# Nanobody substitutions against the Enterococcus arginine repressor

The target is the arginine repressor from Enterococcus: MRKAQRHQVIKDLIHQESIHTQEELLGRLKELGVDATQATISRDIRDLKIVKTPDLNGENRFVLFQEMTVPSEEKQAASLNQLIQEHVTKVDTAQFLTILHTLPNNAQLLAAALDEYTLEQKVATLAGFDTIVIITKSVEDAEELAEFFLSRL

The starting nanobody, numbered sequentially along its chain, is: ELQLVESGGGLVQAGGSLTVSCAASGFTLSSFDIGWSRQAPGKERELVAGIYTSGRTFYADTVKGRFTISRDNAKNTLYLQMNSLKPEDTAMYYCARFRPGRRKRAFSIQYWGQGTQVTVSG

The two are predicted to dock like this:
Amino acid sequence: MRKAQRHQVIKDLIHQESIHTQEELLGRLKELGVDATQATISRDIRDLKIVKTPDLNGENRFVLFQEMTVPSEEKQAASLNQLIQEHVTKVDTAQFLTILHTLPNNAQLLAAALDEYTLEQKVATLAGFDTIVIITKSVEDAEELAEFFLSRL
Amino acid sequence: ELQLVESGGGLVQAGGSLTVSCAASGFTLSSFDIGWSRQAPGKERELVAGIYTSGRTFYADTVKGRFTISRDNAKNTLYLQMNSLKPEDTAMYYCARFRPGRRKRAFSIQYWGQGTQVTVSG
């Protein structure tokens, strides 16, 4: 089996099942007809950036690191609310653009937080030194998003 | 588990008052824009009132001056005080958490409970 195909099987398994040890992963792969050594699986875990995190029973299970690094929705909301309060000095609109003015050198920090947070109106974000331009889909979306930011100041 | 549990509904005479409440668990109310919607029989759900994370409030024109939304952060509970009730206020009342940035156009809200029935007679 090619490396890419083996990697996809591993990702599917750890997504669908609570797999707690490398030995368990190897056993499940063998049941699916994937022949690999412990050394190969250990390299695959590193290459795929697979880590362990507690499952519903408190036992550590394998997950993709990228899936684990996204904060809970509440943590994302609280962090974003705080960053808006601390860094945004003014909110403007121009047609379908929402414009955030920030403290000096703070636009990129806030833009990074916005990129992690899902705002359906947001098409794209450009960050300068002290200004963020958020491109939206319509004038109404830009105004609605501006109210979102203003309501947090 | 995220839950919103509405309570306090009931039967009330026109001109009367009623307070409905919404207990939240699994998340902090003050981190989100939250509010109340209602659905009368055979009608679409409509926004009634909301409160921003900052504490600023907003109301539908049909209830402004009669209804007051409030939030108790210590109890993680949302309230709607309804005064001068009319038969037209008869509806199932739902506590709602708004999608980020969305509250005024066609609802993009999550419903977490069964709602509480408010019936205004006379």

All structures here are computed, and the outcomes come from scoring their interfaces rather than from measurement.

## Arginine 97 to glutamine and arginine 99 to valine

This pair is predicted to be deleterious. In the starting nanobody's CDR3 loop, Arg97 forms a salt bridge with target Glu73, and Arg99 with target Glu120. Neutral replacements plausibly forfeit that attraction, though the variant cannot be placed reliably.

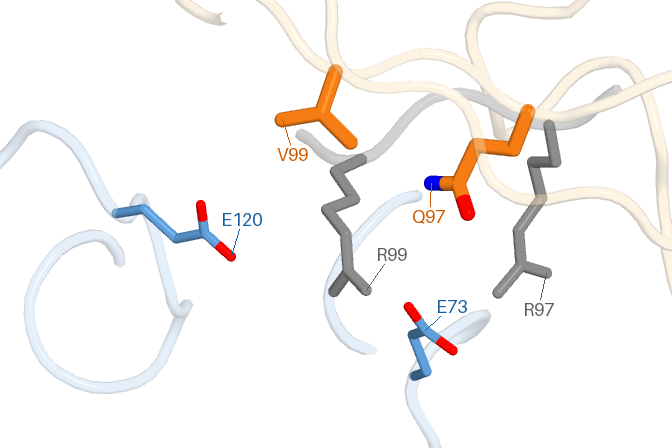
Arginine 97 to glutamine and arginine 99 to valine, overlaid on the earlier pose, with old side chains gray, new ones orange, and target Glu73 and Glu120 blue. These views use one predicted model apiece and draw its polar contacts as dashes; a bond that most other predictions lack is treated as absent in the text.

## Proline 100 to lysine

The variant is inferior to the start by the score. Pro100 in CDR3 rests against target Tyr117. A flexible, charged lysine may suit that aromatic neighbor poorly, but its pose is too uncertain to tell.

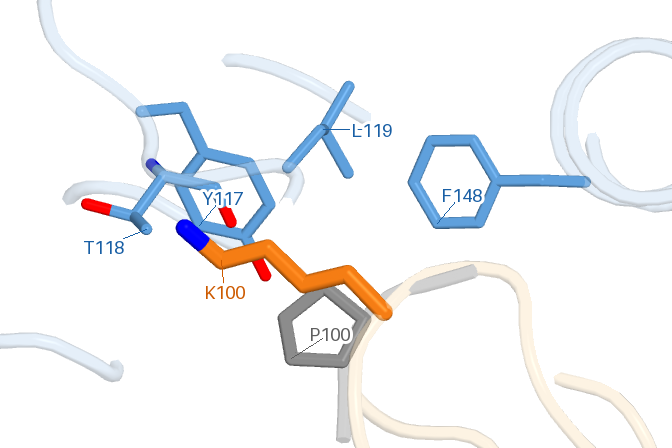
Proline 100 to lysine, overlaid on the earlier pose near target Tyr117 and Phe148.

## Threonine 53 to valine and serine 54 to glycine

Predicted affinity rises sharply, and this CDR2 variant becomes the running best. Thr53 only grazes the target, whereas the similarly sized but nonpolar valine packs against target Asn81 and Arg152. Ser54's hydrogen bond to the backbone of target Ser151 gives way to one between the two backbones, and binder Arg103 gains a backbone hydrogen bond to target Glu144. Glycine's flexibility may let the loop settle closer, though neither substitution can be credited alone.

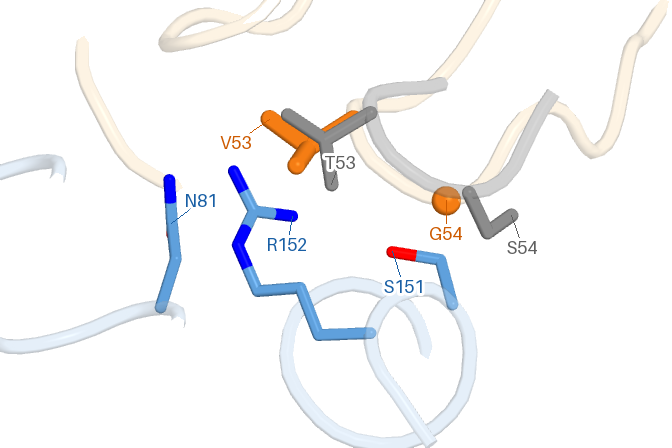
Threonine 53 to valine and serine 54 to glycine, beside target Asn81, Ser151 and Arg152.

## Serine 31 to valine

This CDR1 substitution is expected to help and is carried forward. Valine keeps the backbone hydrogen bond to target Asn81 and adds packing against Glu74, Ala77 and Ala78, probably because its methyl groups suit the small alanines on that helix. Elsewhere, binder Tyr52 gains contact with target Glu147, while binder Arg105 loses its salt bridge to target Asp141.

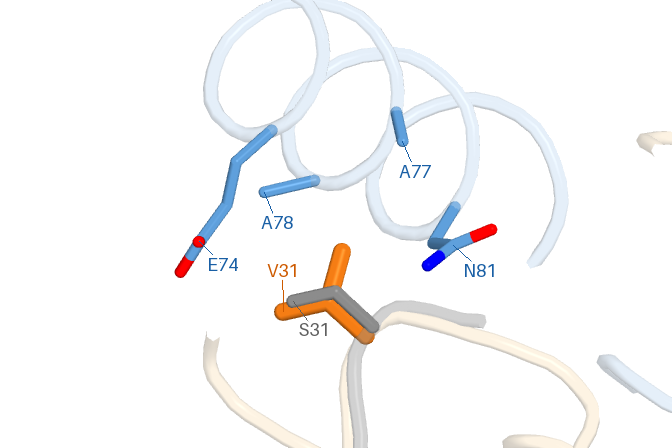
Serine 31 to valine, with target Glu74, Ala77, Ala78 and Asn81.

## Threonine 28 to asparagine and aspartate 33 to tryptophan

Predicted affinity falls steeply. In the running best, Thr28 hydrogen bonds to target Glu74, and Asp33 pairs with target Arg152. A bulky, neutral tryptophan cannot replace that salt bridge, but with an unreliable pose and both CDR1 positions changed, the cause stays open.

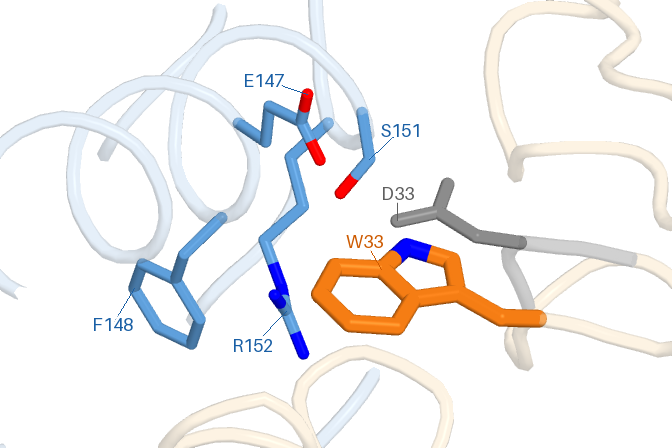
Aspartate 33 to tryptophan, near target Phe148, Ser151 and Arg152.

## Phenylalanine 32 to arginine

The substitution is predicted to be strongly deleterious. Phe32 lies against target Glu74 and Ala77, while arginine leaves Ala77 and forms salt bridges with Glu73 and Glu74. The ring's packing seems to be worth more than these charge pairs, which must compete with water.

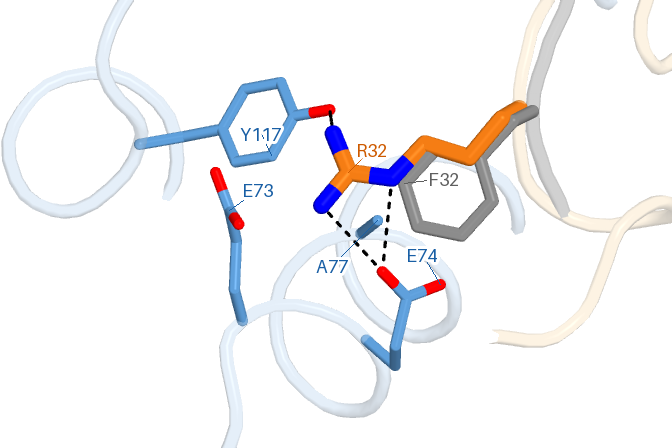
Phenylalanine 32 to arginine, beside target Glu73, Glu74 and Ala77.

## Aspartate 33 to glycine

This variant is far inferior by the score. Glycine removes the carboxylate that pairs with target Arg152, and no dependable pose emerges. Because the substitution comes alone, it suggests that Asp33 matters, through its charge or by steadying the loop.

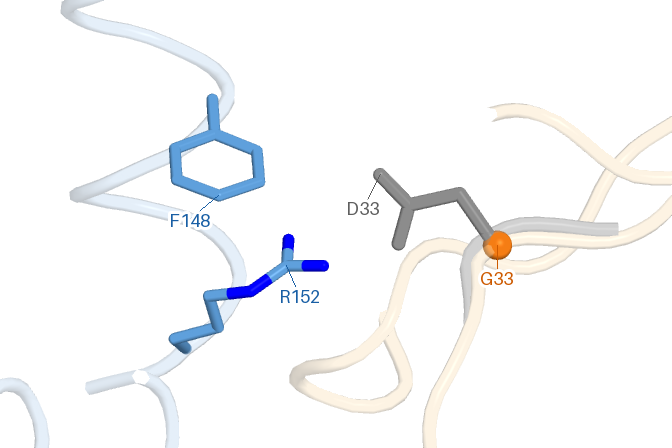
Aspartate 33 to glycine, overlaid on the earlier pose near target Phe148 and Arg152.

## Valine 31 to methionine and glycine 101 to tyrosine

Together these are expected to hurt badly. Met31 gives up packing against target Glu74 and Ala77. Tyr101 reaches target Ala77, Leu80 and Tyr117, but lacks glycine's backbone hydrogen bond to Gln121. Binder Tyr52, Val53 and Pro100 also lose contacts, so the added bulk may shift the whole interface.

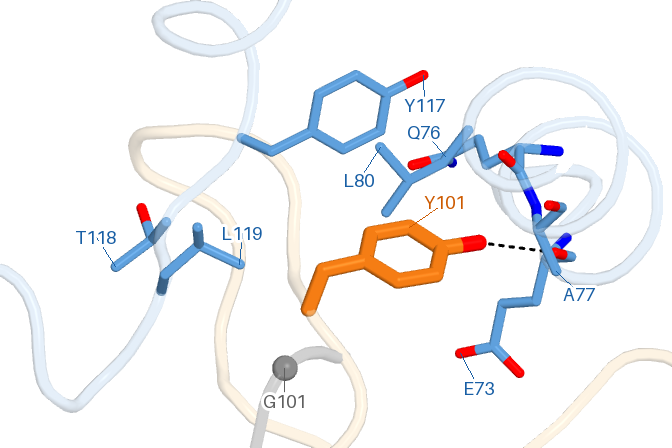
Glycine 101 to tyrosine near target Ala77, Leu80 and Tyr117, with the old binder overlaid on the new pose.

## Lysine 104 to proline and phenylalanine 107 to glutamate

The pair is predicted to be beneficial and joins the running best. Lys104 only brushes target Glu144 and Glu147, and neither Phe107 nor the new residues touch the target consistently. Binder Tyr52 even loses its hold on target Glu147. The contacts do not explain the gain, which might reflect a change in CDR3's shape.

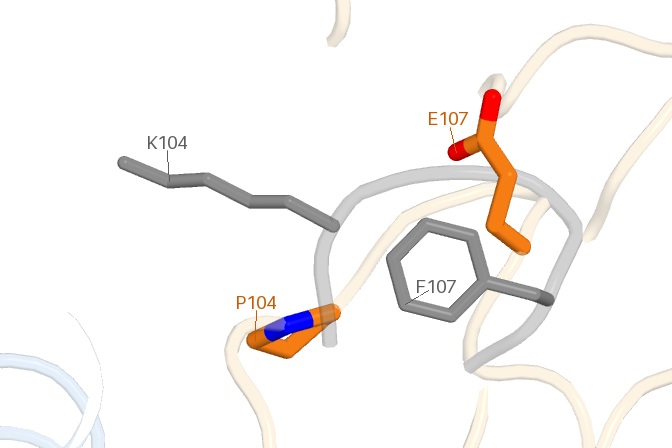
Lysine 104 to proline and phenylalanine 107 to glutamate, with the old binder overlaid on the new pose and no target residue nearby.

## Arginine 102 to lysine

Predicted affinity holds about level, so arginine stays. Arg102 forms salt bridges with target Glu120, Asp141 and Glu144 and leans on Gln121. Lysine keeps only the Glu120 bridge, while binder Arg103 gains packing against target Glu147. A positive charge near Glu120 may be enough.

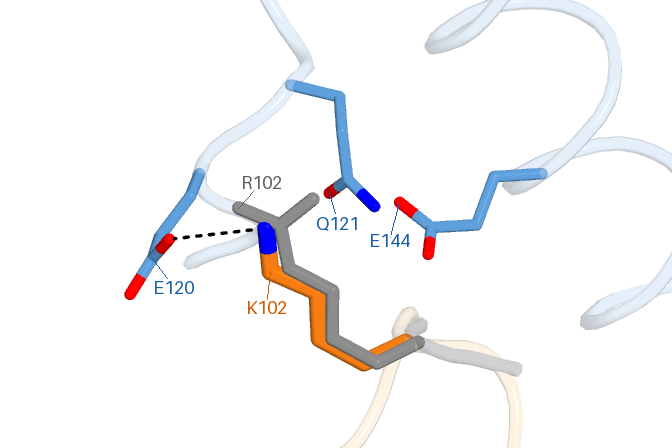
Arginine 102 to lysine near target Glu120, Gln121 and Glu144, with the old binder overlaid on the new pose.

## Proline 100 to tyrosine

The variant is superior by the score and becomes the running best. Where proline meets only target Tyr117, tyrosine also packs against Ala77, Leu80, Asn81 and Phe148, and hydrogen bonds to Asn81 and the Ala77 backbone. A ring with a polar tip appears to suit this largely hydrophobic patch better than proline or the charged lysine.

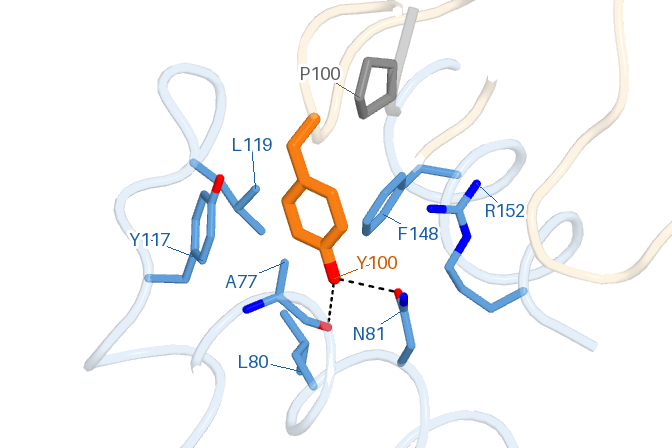
Proline 100 to tyrosine, among target Ala77, Leu80, Asn81, Tyr117 and Phe148.

## Arginine 103 to lysine

This substitution is predicted to be neutral and is not kept. Lysine retains the packing and backbone hydrogen bond with target Glu144 but drops the salt bridge to Glu147. A new hydrogen bond from binder Tyr52 to that glutamate may compensate, or the bridge may matter little.

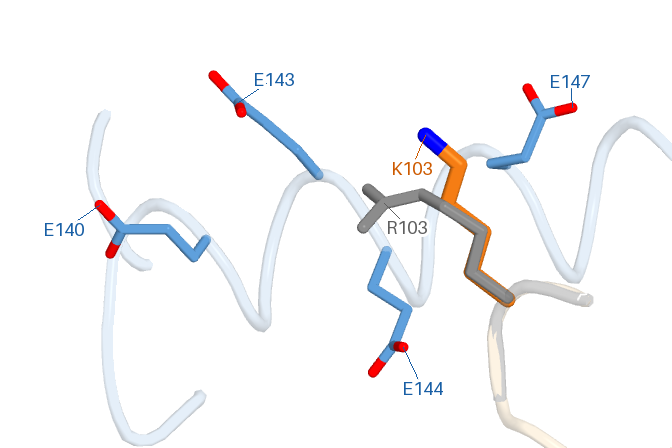
Arginine 103 to lysine, beside target Glu144 and Glu147.

## Aspartate 33 to tyrosine and tyrosine 111 to leucine

Predicted affinity falls a long way. Tyr33 trades the salt bridge for hydrogen bonds to target Ser151 and Arg152, and Leu111 loses a faint contact with target Thr69. Binder Gln110 gains a hydrogen bond to target Glu73, but binder Val31, Val53 and Tyr100 all shed some packing. Losing Asp33 is the likelier cause, given the glycine result.

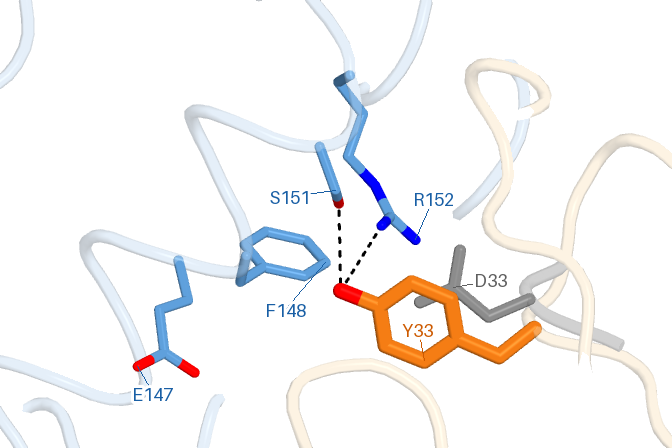
Aspartate 33 to tyrosine, near target Ser151 and Arg152.

## Tyrosine 100 to valine and glycine 101 to histidine

This combination is expected to hurt. Of tyrosine's target partners, valine keeps only Phe148. His101 preserves the backbone hydrogen bond to target Gln121, adds one to the Thr118 backbone, and packs against Leu80, Leu119 and Phe148. These gains, and others elsewhere, apparently fail to replace the tyrosine.

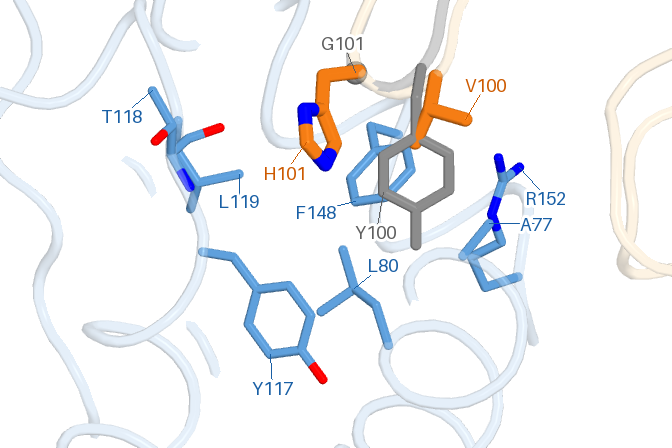
Tyrosine 100 to valine and glycine 101 to histidine, among target Leu80, Thr118, Leu119 and Phe148.

## Tyrosine 100 to proline and arginine 102 to histidine

The variant is inferior by the score. Proline again touches only target Tyr117. His102 stays against target Gln121 and hydrogen bonds to Glu120, but forms no salt bridges. Proline has already ranked below tyrosine, so that reversal alone could explain the decline.

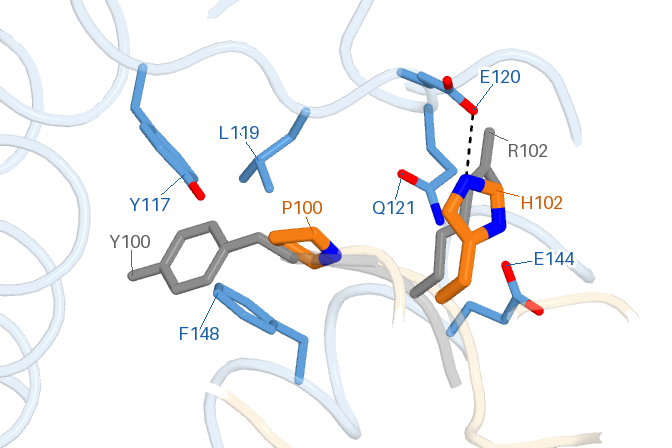
Tyrosine 100 to proline and arginine 102 to histidine near target Tyr117, Glu120 and Gln121, with the old binder overlaid on the new pose.

## Phenylalanine 32 to tyrosine

The predicted effect is neutral, and phenylalanine remains. Tyrosine still rests on target Glu74, though no longer on Ala77. Set beside the arginine result, this suggests that the aromatic ring is what counts.

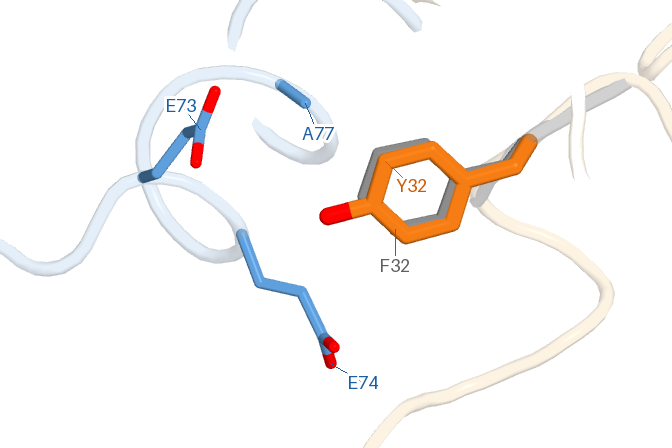
Phenylalanine 32 to tyrosine, beside target Glu73, Glu74 and Ala77.

## Tyrosine 111 to phenylalanine

The variant is about equal by the score, leaving the running best unchanged. Tyr111 only skims target Thr69, and phenylalanine makes no lasting contact, so the hydroxyl probably contributes little.

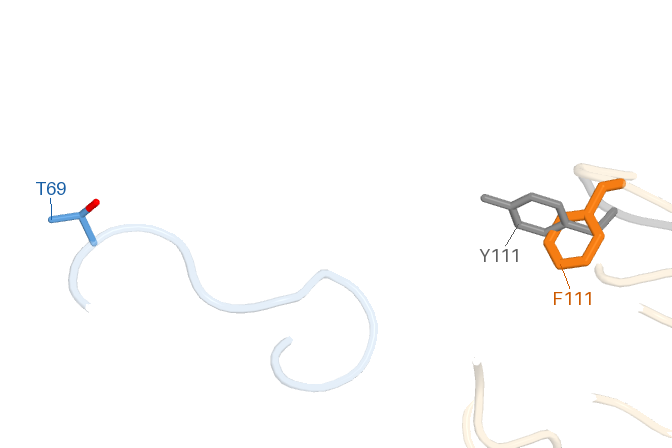
Tyrosine 111 to phenylalanine, near target Thr69.

## Arginine 103 to serine

This substitution is expected to make little difference and is not adopted. Serine loses the salt bridge to target Glu147, but keeps the packing and backbone hydrogen bond with Glu144 and adds a side-chain hydrogen bond there. As with lysine, the Glu147 bridge looks dispensable.

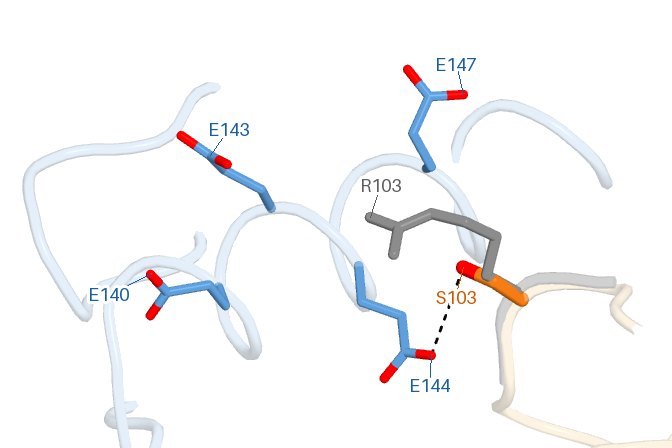
Arginine 103 to serine, beside target Glu144 and Glu147.

## What the predictions favor

The best design overall is: ELQLVESGGGLVQAGGSLTVSCAASGFTLSVFDIGWSRQAPGKERELVAGIYVGGRTFYADTVKGRFTISRDNAKNTLYLQMNSLKPEDTAMYYCARFRYGRRPRAESIQYWGQGTQVTVSG

It carries serine 31 to valine, threonine 53 to valine, serine 54 to glycine, proline 100 to tyrosine, lysine 104 to proline and phenylalanine 107 to glutamate. It is far superior to the start by the score, and its interface is predicted with confidence.

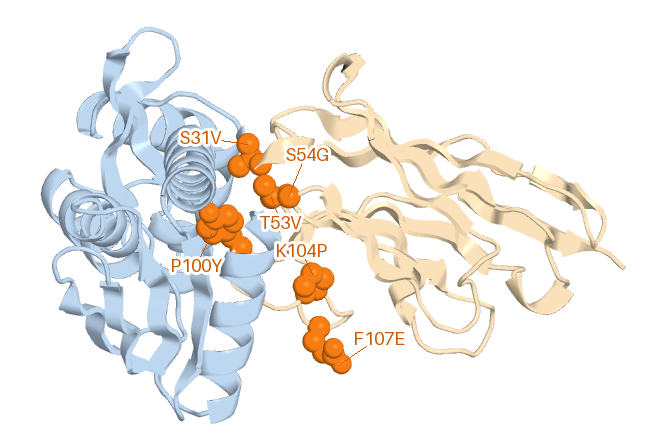
The final complex, with the target pale blue, the binder pale orange and side chains that differ from the start as orange spheres.

The predictions favor close packing along the target helix from Glu74 to Asn81. On the binder, that means a compact nonpolar residue at 31, an aromatic ring at 32, and a tyrosine at 100 that also reaches target Tyr117 and Phe148. Around target Ser151 and Arg152, they favor binder Asp33 and the combination of Val53 and Gly54.

In CDR3, either arginine or lysine at 102 suits target Glu120, while 103 tolerates lysine or serine with its backbone bond to target Glu144 intact. Pro104 and Glu107 are favored as a pair, without steady target contacts.

The main things to avoid are replacing binder Asp33 and trading the ring at 32 for a charge. Enlarging Gly101 and neutralizing Arg97 and Arg99 also look unfavorable, though that evidence comes only from paired substitutions.